# Designing a minibinder for a bacterial ferric uptake regulator

The binder covers a mostly helical surface on a bacterial ferric uptake regulator (Fur family). There, the target's L22, P24, L27, I28 and F53 offer nonpolar side chains, with charged residues such as E12, R16 and D31 nearby. All structures here are computed, as is every judgment of whether an edit helps binding, harms it or leaves it alone.

Target sequence: MTHKDRQRERFEQQCREQGMKLTPQRLIIYDALIDADEHPTVDMIYARVRQTFPTISLDTVHRTLVTFCEMGVASMVEGTGSPKRFEGNLELHHHARCVQCGKIVDFYHQDYDNLTAPPDIQQEFSILKKTVHIEGICSTCRQIQQQDSSCS

Starting binder, 91 residues: MSEREKIFKELFEELQKLYETADVDEFIEAIAKFLAKLGGKFEELIKEFLEYVKKNYGSDAAFLWQFFDVVSPKFKKKMREKFEKALKKLA

In silico complex, binder last:
Amino acid sequence: MTHKDRQRERFEQQCREQGMKLTPQRLIIYDALIDADEHPTVDMIYARVRQTFPTISLDTVHRTLVTFCEMGVASMVEGTGSPKRFEGNLELHHHARCVQCGKIVDFYHQDYDNLTAPPDIQQEFSILKKTVHIEGICSTCRQIQQQDSSCS
Amino acid sequence: MSEREKIFKELFEELQKLYETADVDEFIEAIAKFLAKLGGKFEELIKEFLEYVKKNYGSDAAFLWQFFDVVSPKFKKKMREKFEKALKKLA
Repeated sequence: MTHKDRQRERFEQQCREQGMKLTPQRLIIYDALIDADEHPTVDMIYARVRQTFPTISLDTVHRTLVTFCEMGVASMVEGTGSPKRFEGNLELHHHARCVQCGKIVDFYHQDYDNLTAPPDIQQEFSILKKTVHIEGICSTCRQIQQQDSSCS
Repeated sequence: MSEREKIFKELFEELQKLYETADVDEFIEAIAKFLAKLGGKFEELIKEFLEYVKKNYGSDAAFLWQFFDVVSPKFKKKMREKFEKALKKLA
């Protein structure tokens, strides 16, 4: 059983547990979300889905993704501004973003998973989740900057 | 139009109505019940149906290919079981 097969089965189970109707349309939109190797925007998911369903609206895809996030079967990638990006990976993980090209990389790091919140935050909140967001300049963008001065 | 083609056409039209609104269980029930009217082997009937809709509807039938690509083995097994149950009722 593949990782995607496990994601599909968990999605199906969560729909049943929450009383959400599992329609063929929703199943196909969810598959488009998890089939991407990157963090797709609504427009990217829409473009993929409409190759199969030309009459589907962007609004339908967007509303469906928001519903998936409300159900906890998808999440929005925390980052800067527009366009919003989505993911189906619900394992605790962290993101690094290049501020020049917008590349986003998932990574796992146990020390970050175990960060202790400040005592005043622990007292004020029941903490549900802690994640790390790194901003920087990726190696590709650094190489392009170094090469610009050598070209005529 | 042959009886086979009439059933395939009716099934396609039903699935177009169900795609956005019906639970997957209703969707696969419709497939199973319509194809059971023809008798024979489930896997062969699915192949024939998909070839029929591809030939006659082109890209308008793409939702069916995508559905069969993404549907889990659990639902494929359930669909086959519903076909066999429907076949027994018709016998």

## 1. E20N/V24S/F27A/V71F

The binder's V24 packs against target L22, T23 and P24 and shares a backbone hydrogen bond with L22, while its F27 rests on target P24. Its loop residues E20 and V71 make little or no contact. What happens when all four change?

Result: Predicted binding is much weaker, with no reliable bound structure. Stripping nonpolar bulk from around target P24 may be responsible, but the edits cannot be separated.

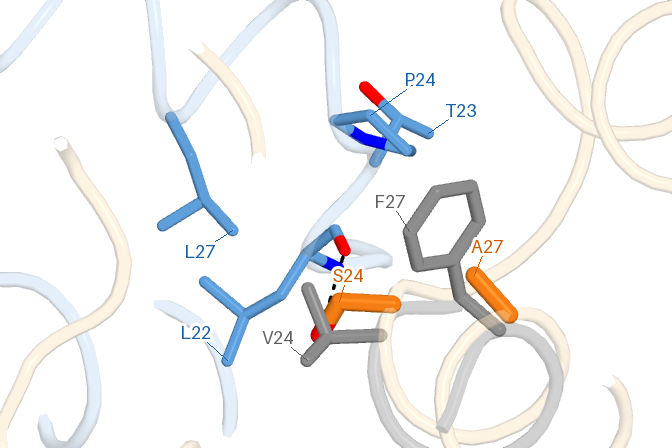
V24S and F27A near target L22, T23, P24 and L27, with old side chains gray, new ones orange and target residues blue. Throughout, dashed lines are the polar contacts of just the one model drawn; the text follows the consensus of the predictions, so the two can differ.

## 2. A22V/D23G

In the binder's first loop, A22 only grazes the target, while D23 forms a salt bridge with target R16 and hydrogen-bonds to the backbone of target L22. How do valine and glycine fare here?

Result: The predicted effect is negative. Both new residues merely brush the target, and binder D25 also loses its salt bridge to R16. Removing the aspartate may loosen the loop, though A22V could contribute.

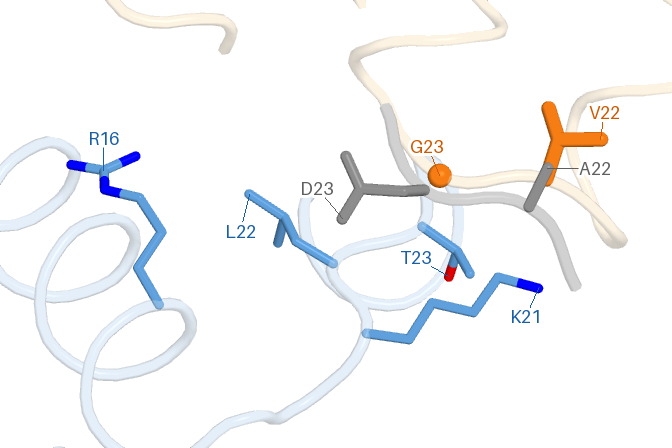
D23G and A22V near target R16, K21, L22 and T23.

## 3. D23Y/F75Y

Binder D23 links to target R16 and L22, and F75, in helix 5, lies against target E12 and L22. What does tyrosine do at both positions?

Result: This candidate is expected to be a weaker binder. Y75 keeps the old packing, but Y23 trades its polar links for contact with target K21. That trade is a plausible cause, although neither edit is tested alone.

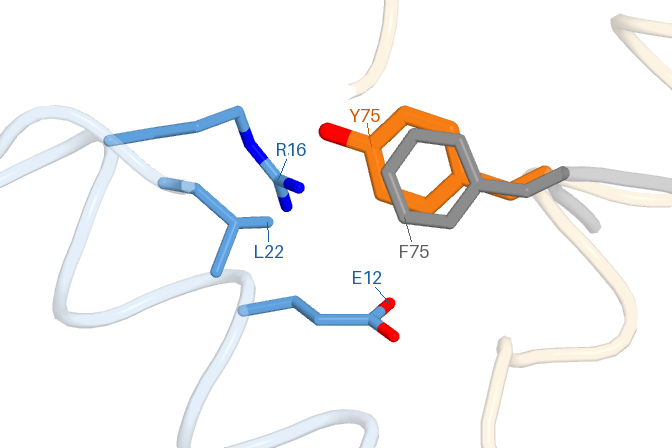
F75Y near target E12, R16 and L22.

## 4. F67Y

F67, on the binder's helix 4, sits against target P24 and L27. What does adding a hydroxyl do?

Result: The edit is predicted to weaken binding. Tyrosine touches the same residues, so the contacts offer little explanation. Its polar tip may be poorly suited to this greasy patch.

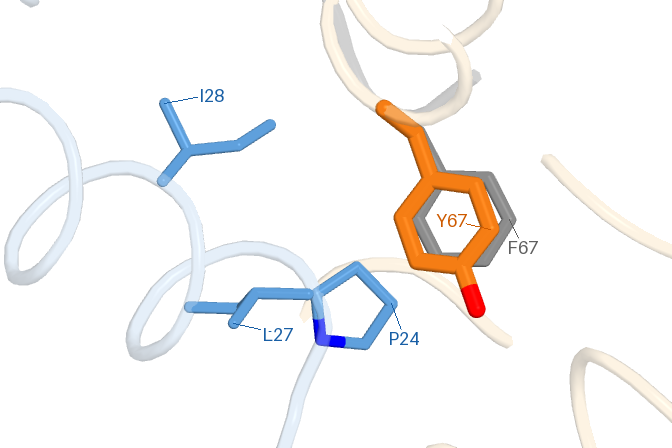
F67Y near target P24, L27 and I28.

## 5. V24A

Binder V24 meets target L22, T23 and P24, with a backbone hydrogen bond to L22. How does a smaller side chain compare?

Result: Predicted binding is about the same. Alanine lets go of T23 and P24 but keeps the packing and hydrogen bond with L22, suggesting that valine's extra bulk is dispensable.

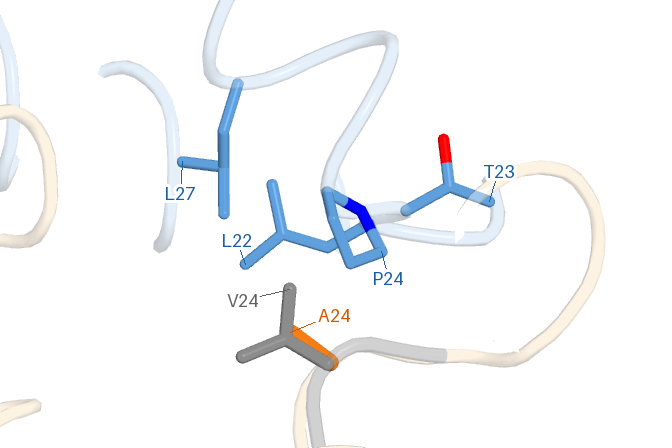
V24A near target L22, T23, P24 and L27.

## 6. D23S/F67V

Binder D23 bonds with target R16 and L22, and F67 covers target P24 and L27. What follows from shortening both?

Result: The candidate is less likely to bind, by the model, and its placement on the target is uncertain. Losing either the charge or the aromatic ring could account for this.

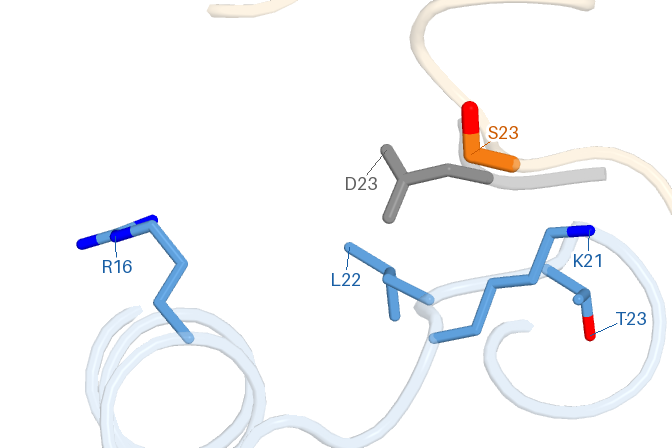
D23S near target R16, K21, L22 and T23.

## 7. Y19F/D25E

Y19, on the binder's helix 1, packs against target P24, Q25, I28 and F53 and makes a backbone hydrogen bond with Q25. Binder D25 pairs with target R16. What if one loses its hydroxyl and the other grows longer?

Result: The predicted effect is neutral. F19 keeps the tyrosine's contacts, while E25 has no lasting partner and binder D23 also parts from R16. Salt bridges to R16 therefore seem optional.

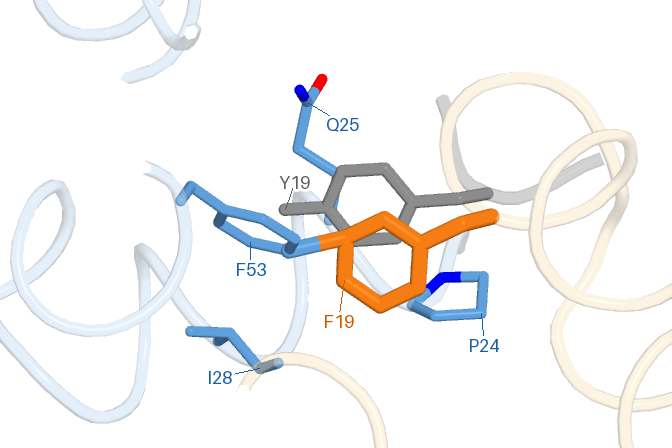
Y19F near target P24, Q25, I28 and F53.

## 8. L18V/A62G

Binder L18 lightly touches target P24, and A62, in helix 4, rests on target T52. What comes of trimming both?

Result: Predicted binding hardly changes. V18 loses touch and G62 only skims T52, while binder F63 gains a backbone hydrogen bond to T52 and binder D23 loses its bond to target L22. These shifts may offset one another.

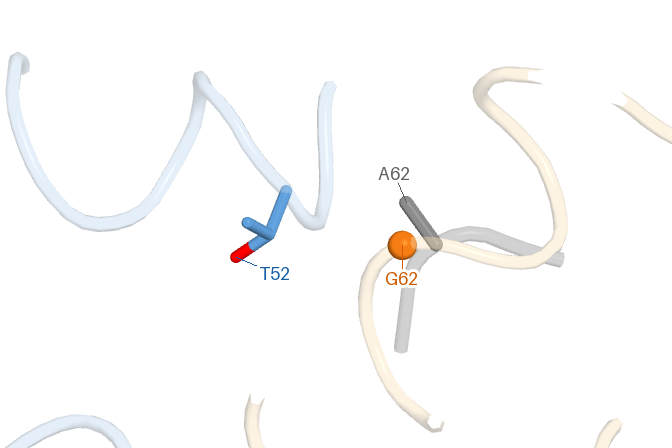
A62G near target T52.

## 9. A62L

Binder A62 touches target T52 with its methyl group. How does a larger nonpolar side chain fare?

Result: The candidate is expected to bind about as well as the running best. Leucine packs on T52 without finding a new partner, so added bulk here seems to offer little.

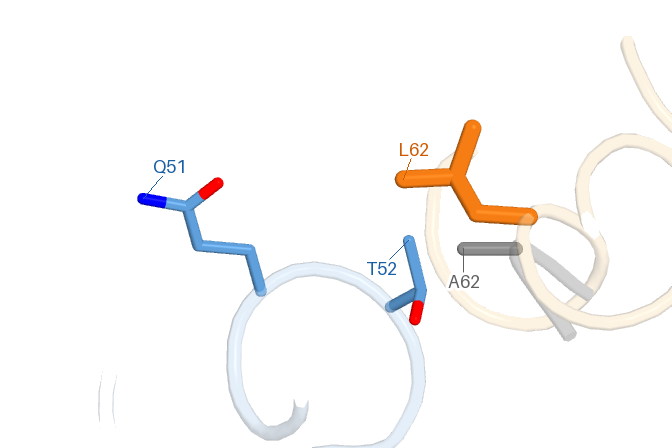
A62L near target Q51 and T52.

## 10. V24P/F63L

Binder V24 packs on target L22, T23 and P24 and bonds to L22 through its backbone, while binder F63 meets target F53. What do proline and leucine do?

Result: The predicted effect is strongly negative, and no dependable complex emerges. Proline lacks a backbone NH, so it probably breaks the bond to L22. Losing the aromatic partner of F53 may also matter.

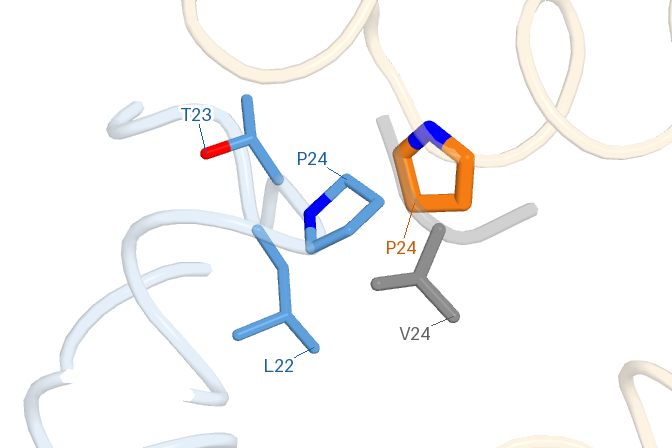
V24P near target L22, T23 and P24.

## 11. Y19F/S72Q

Binder Y19 lies against target P24, Q25, I28 and F53, and loop residue S72 grazes target E12. How do phenylalanine and glutamine work together?

Result: Predicted binding holds steady. F19 again preserves the contacts, suggesting that the hydroxyl is unnecessary. Q72 reaches target R8 and binder K74 pairs with target E12, but binder V24 slips off target T23 and P24. The starting design remains the running best.

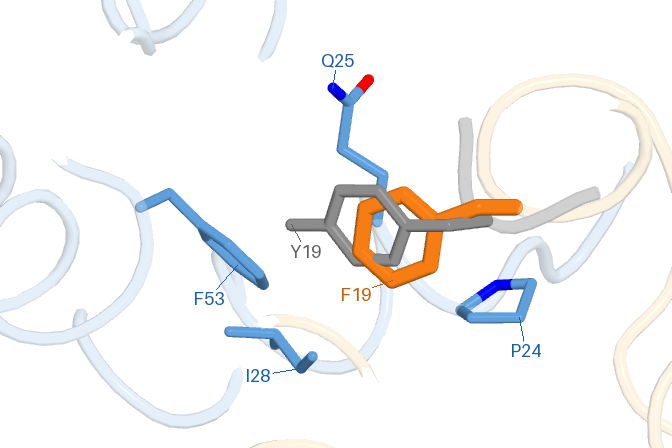
Y19F near target P24, Q25, I28 and F53.

## 12. A62N

Binder A62 makes only a nonpolar contact with target T52. What does a polar side chain do there?

Result: The edit is predicted to strengthen binding and enters the running best. Asparagine hydrogen-bonds to the backbone of target Q51. Glycine and leucine offer no such side-chain bond, which probably explains the difference.

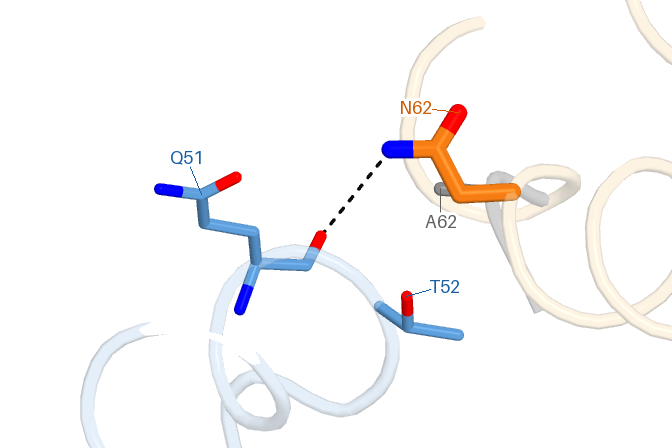
A62N near target Q51 and T52.

## 13. F67V

Binder F67 spans target P24 and L27. With N62 in place, what happens when valine replaces the ring?

Result: Predicted binding is weaker. V67 reaches P24 but not L27, and the hydrogen bonds from binder Y19 to target Q25 and binder N62 to target Q51 disappear. With tyrosine also disfavored, this site appears to need a large, fully nonpolar side chain.

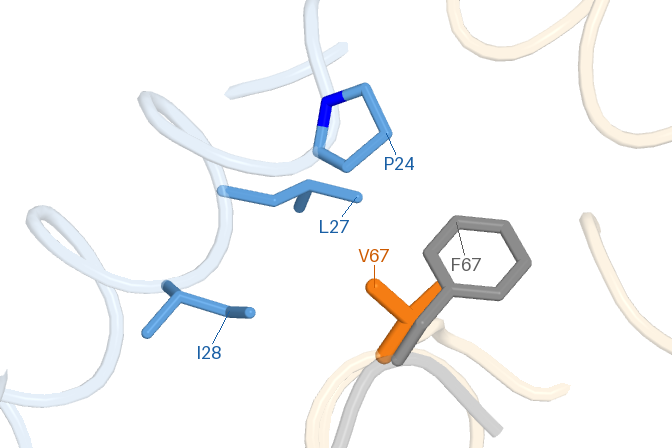
F67V near target P24, L27 and I28.

## 14. Y19V/Q66E

In the running best, Y19 packs on target P24 and F53 and bonds to Q25 through its backbone. Q66, on helix 4, touches target I28 and T52. What is the effect of valine and glutamate?

Result: The candidate is more likely to bind, by the model, and both edits carry forward. V19 and E66 retain the old contacts, and E66 sits close to the like charge of target D31. The contacts do not explain the gain, and neither edit can be credited alone.

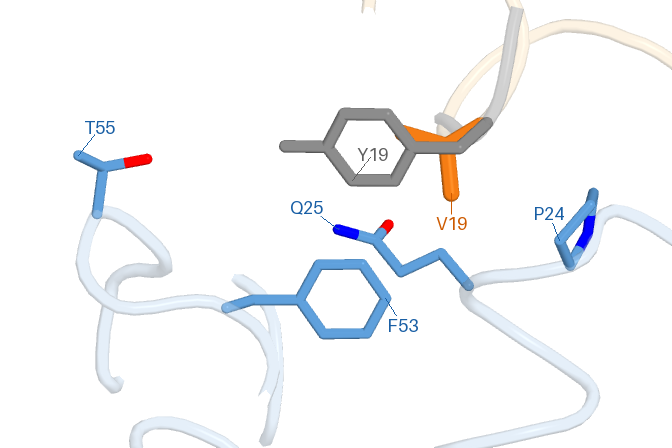
Y19V near target P24, Q25, F53 and T55.

## 15. D23E/K74S/F75L/E84R

Binder D23 now hydrogen-bonds only to the backbone of target L22. In helix 5, F75 packs on target E12 and L22, while K74 and E84 have no consistent contact. What do these four edits do together?

Result: The predicted effect is positive, and all four join the running best. E23 keeps the L22 bond and adds packing on target K21. S74 hydrogen-bonds to target E9, L75 touches only E12, and R84 stays clear of the target. Binder V70, S72 and P73 gain contacts with target R8, E9 and D5, respectively. This wider footprint may explain the gain, though no single edit is isolated.

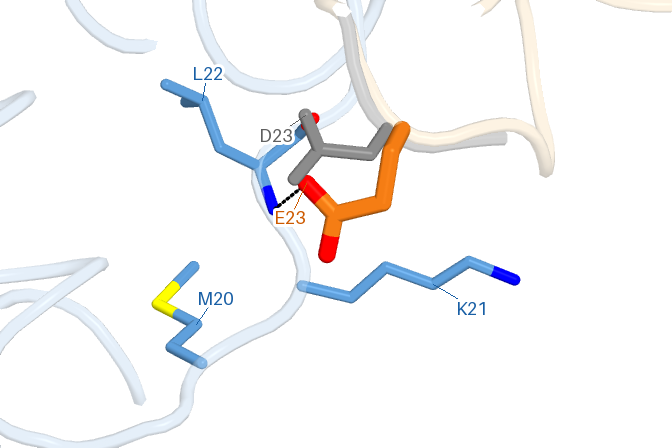
D23E near target M20, K21 and L22.

## The best design and what the target wants

The best design carries Y19V/D23E/A62N/Q66E/K74S/F75L/E84R. Its predicted binding is much stronger than the starting design's, and its interface is modelled with confidence.

Final sequence: MSEREKIFKELFEELQKLVETAEVDEFIEAIAKFLAKLGGKFEELIKEFLEYVKKNYGSDANFLWEFFDVVSPSLKKKMREKFRKALKKLA

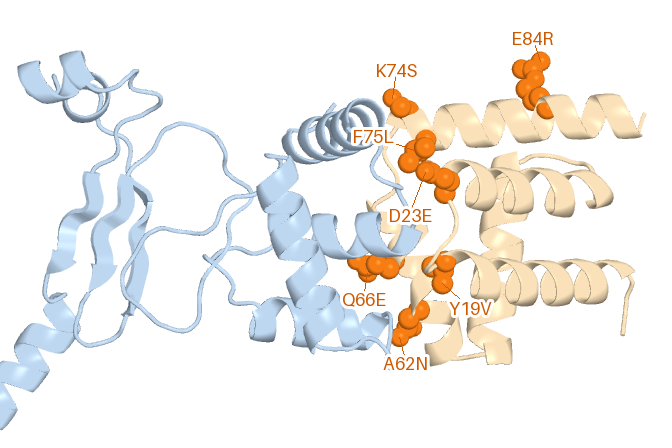
The final complex, with the target pale blue, the binder pale orange and side chains that differ from the start as orange spheres.

The predictions favor a nonpolar center over target P24, L27 and F53, formed by binder positions 19, 24, 27, 63 and 67. Position 67 prefers phenylalanine to tyrosine or valine. F27 and F63 are prudent to keep, though each is changed only alongside other edits. Position 19 accepts tyrosine, phenylalanine or valine. Position 24 accepts valine or alanine, which both keep the backbone bond to target L22.

Around that center, the predictions favor hydrogen bonds to the target's backbone, most clearly from asparagine at binder position 62 to target Q51. An acidic residue at binder position 23 also appears preferable, although salt bridges to target R16 seem unnecessary. In the final model, binder E66 pairs with target R48 and binder S74 bonds to target E9, but their individual worth is unknown.

The clearest thing to avoid is shrinking binder F67 or making it polar. Serine or proline at binder position 24, and glycine, serine or tyrosine at 23, are also suspect, since each appears only in combinations predicted to bind more weakly.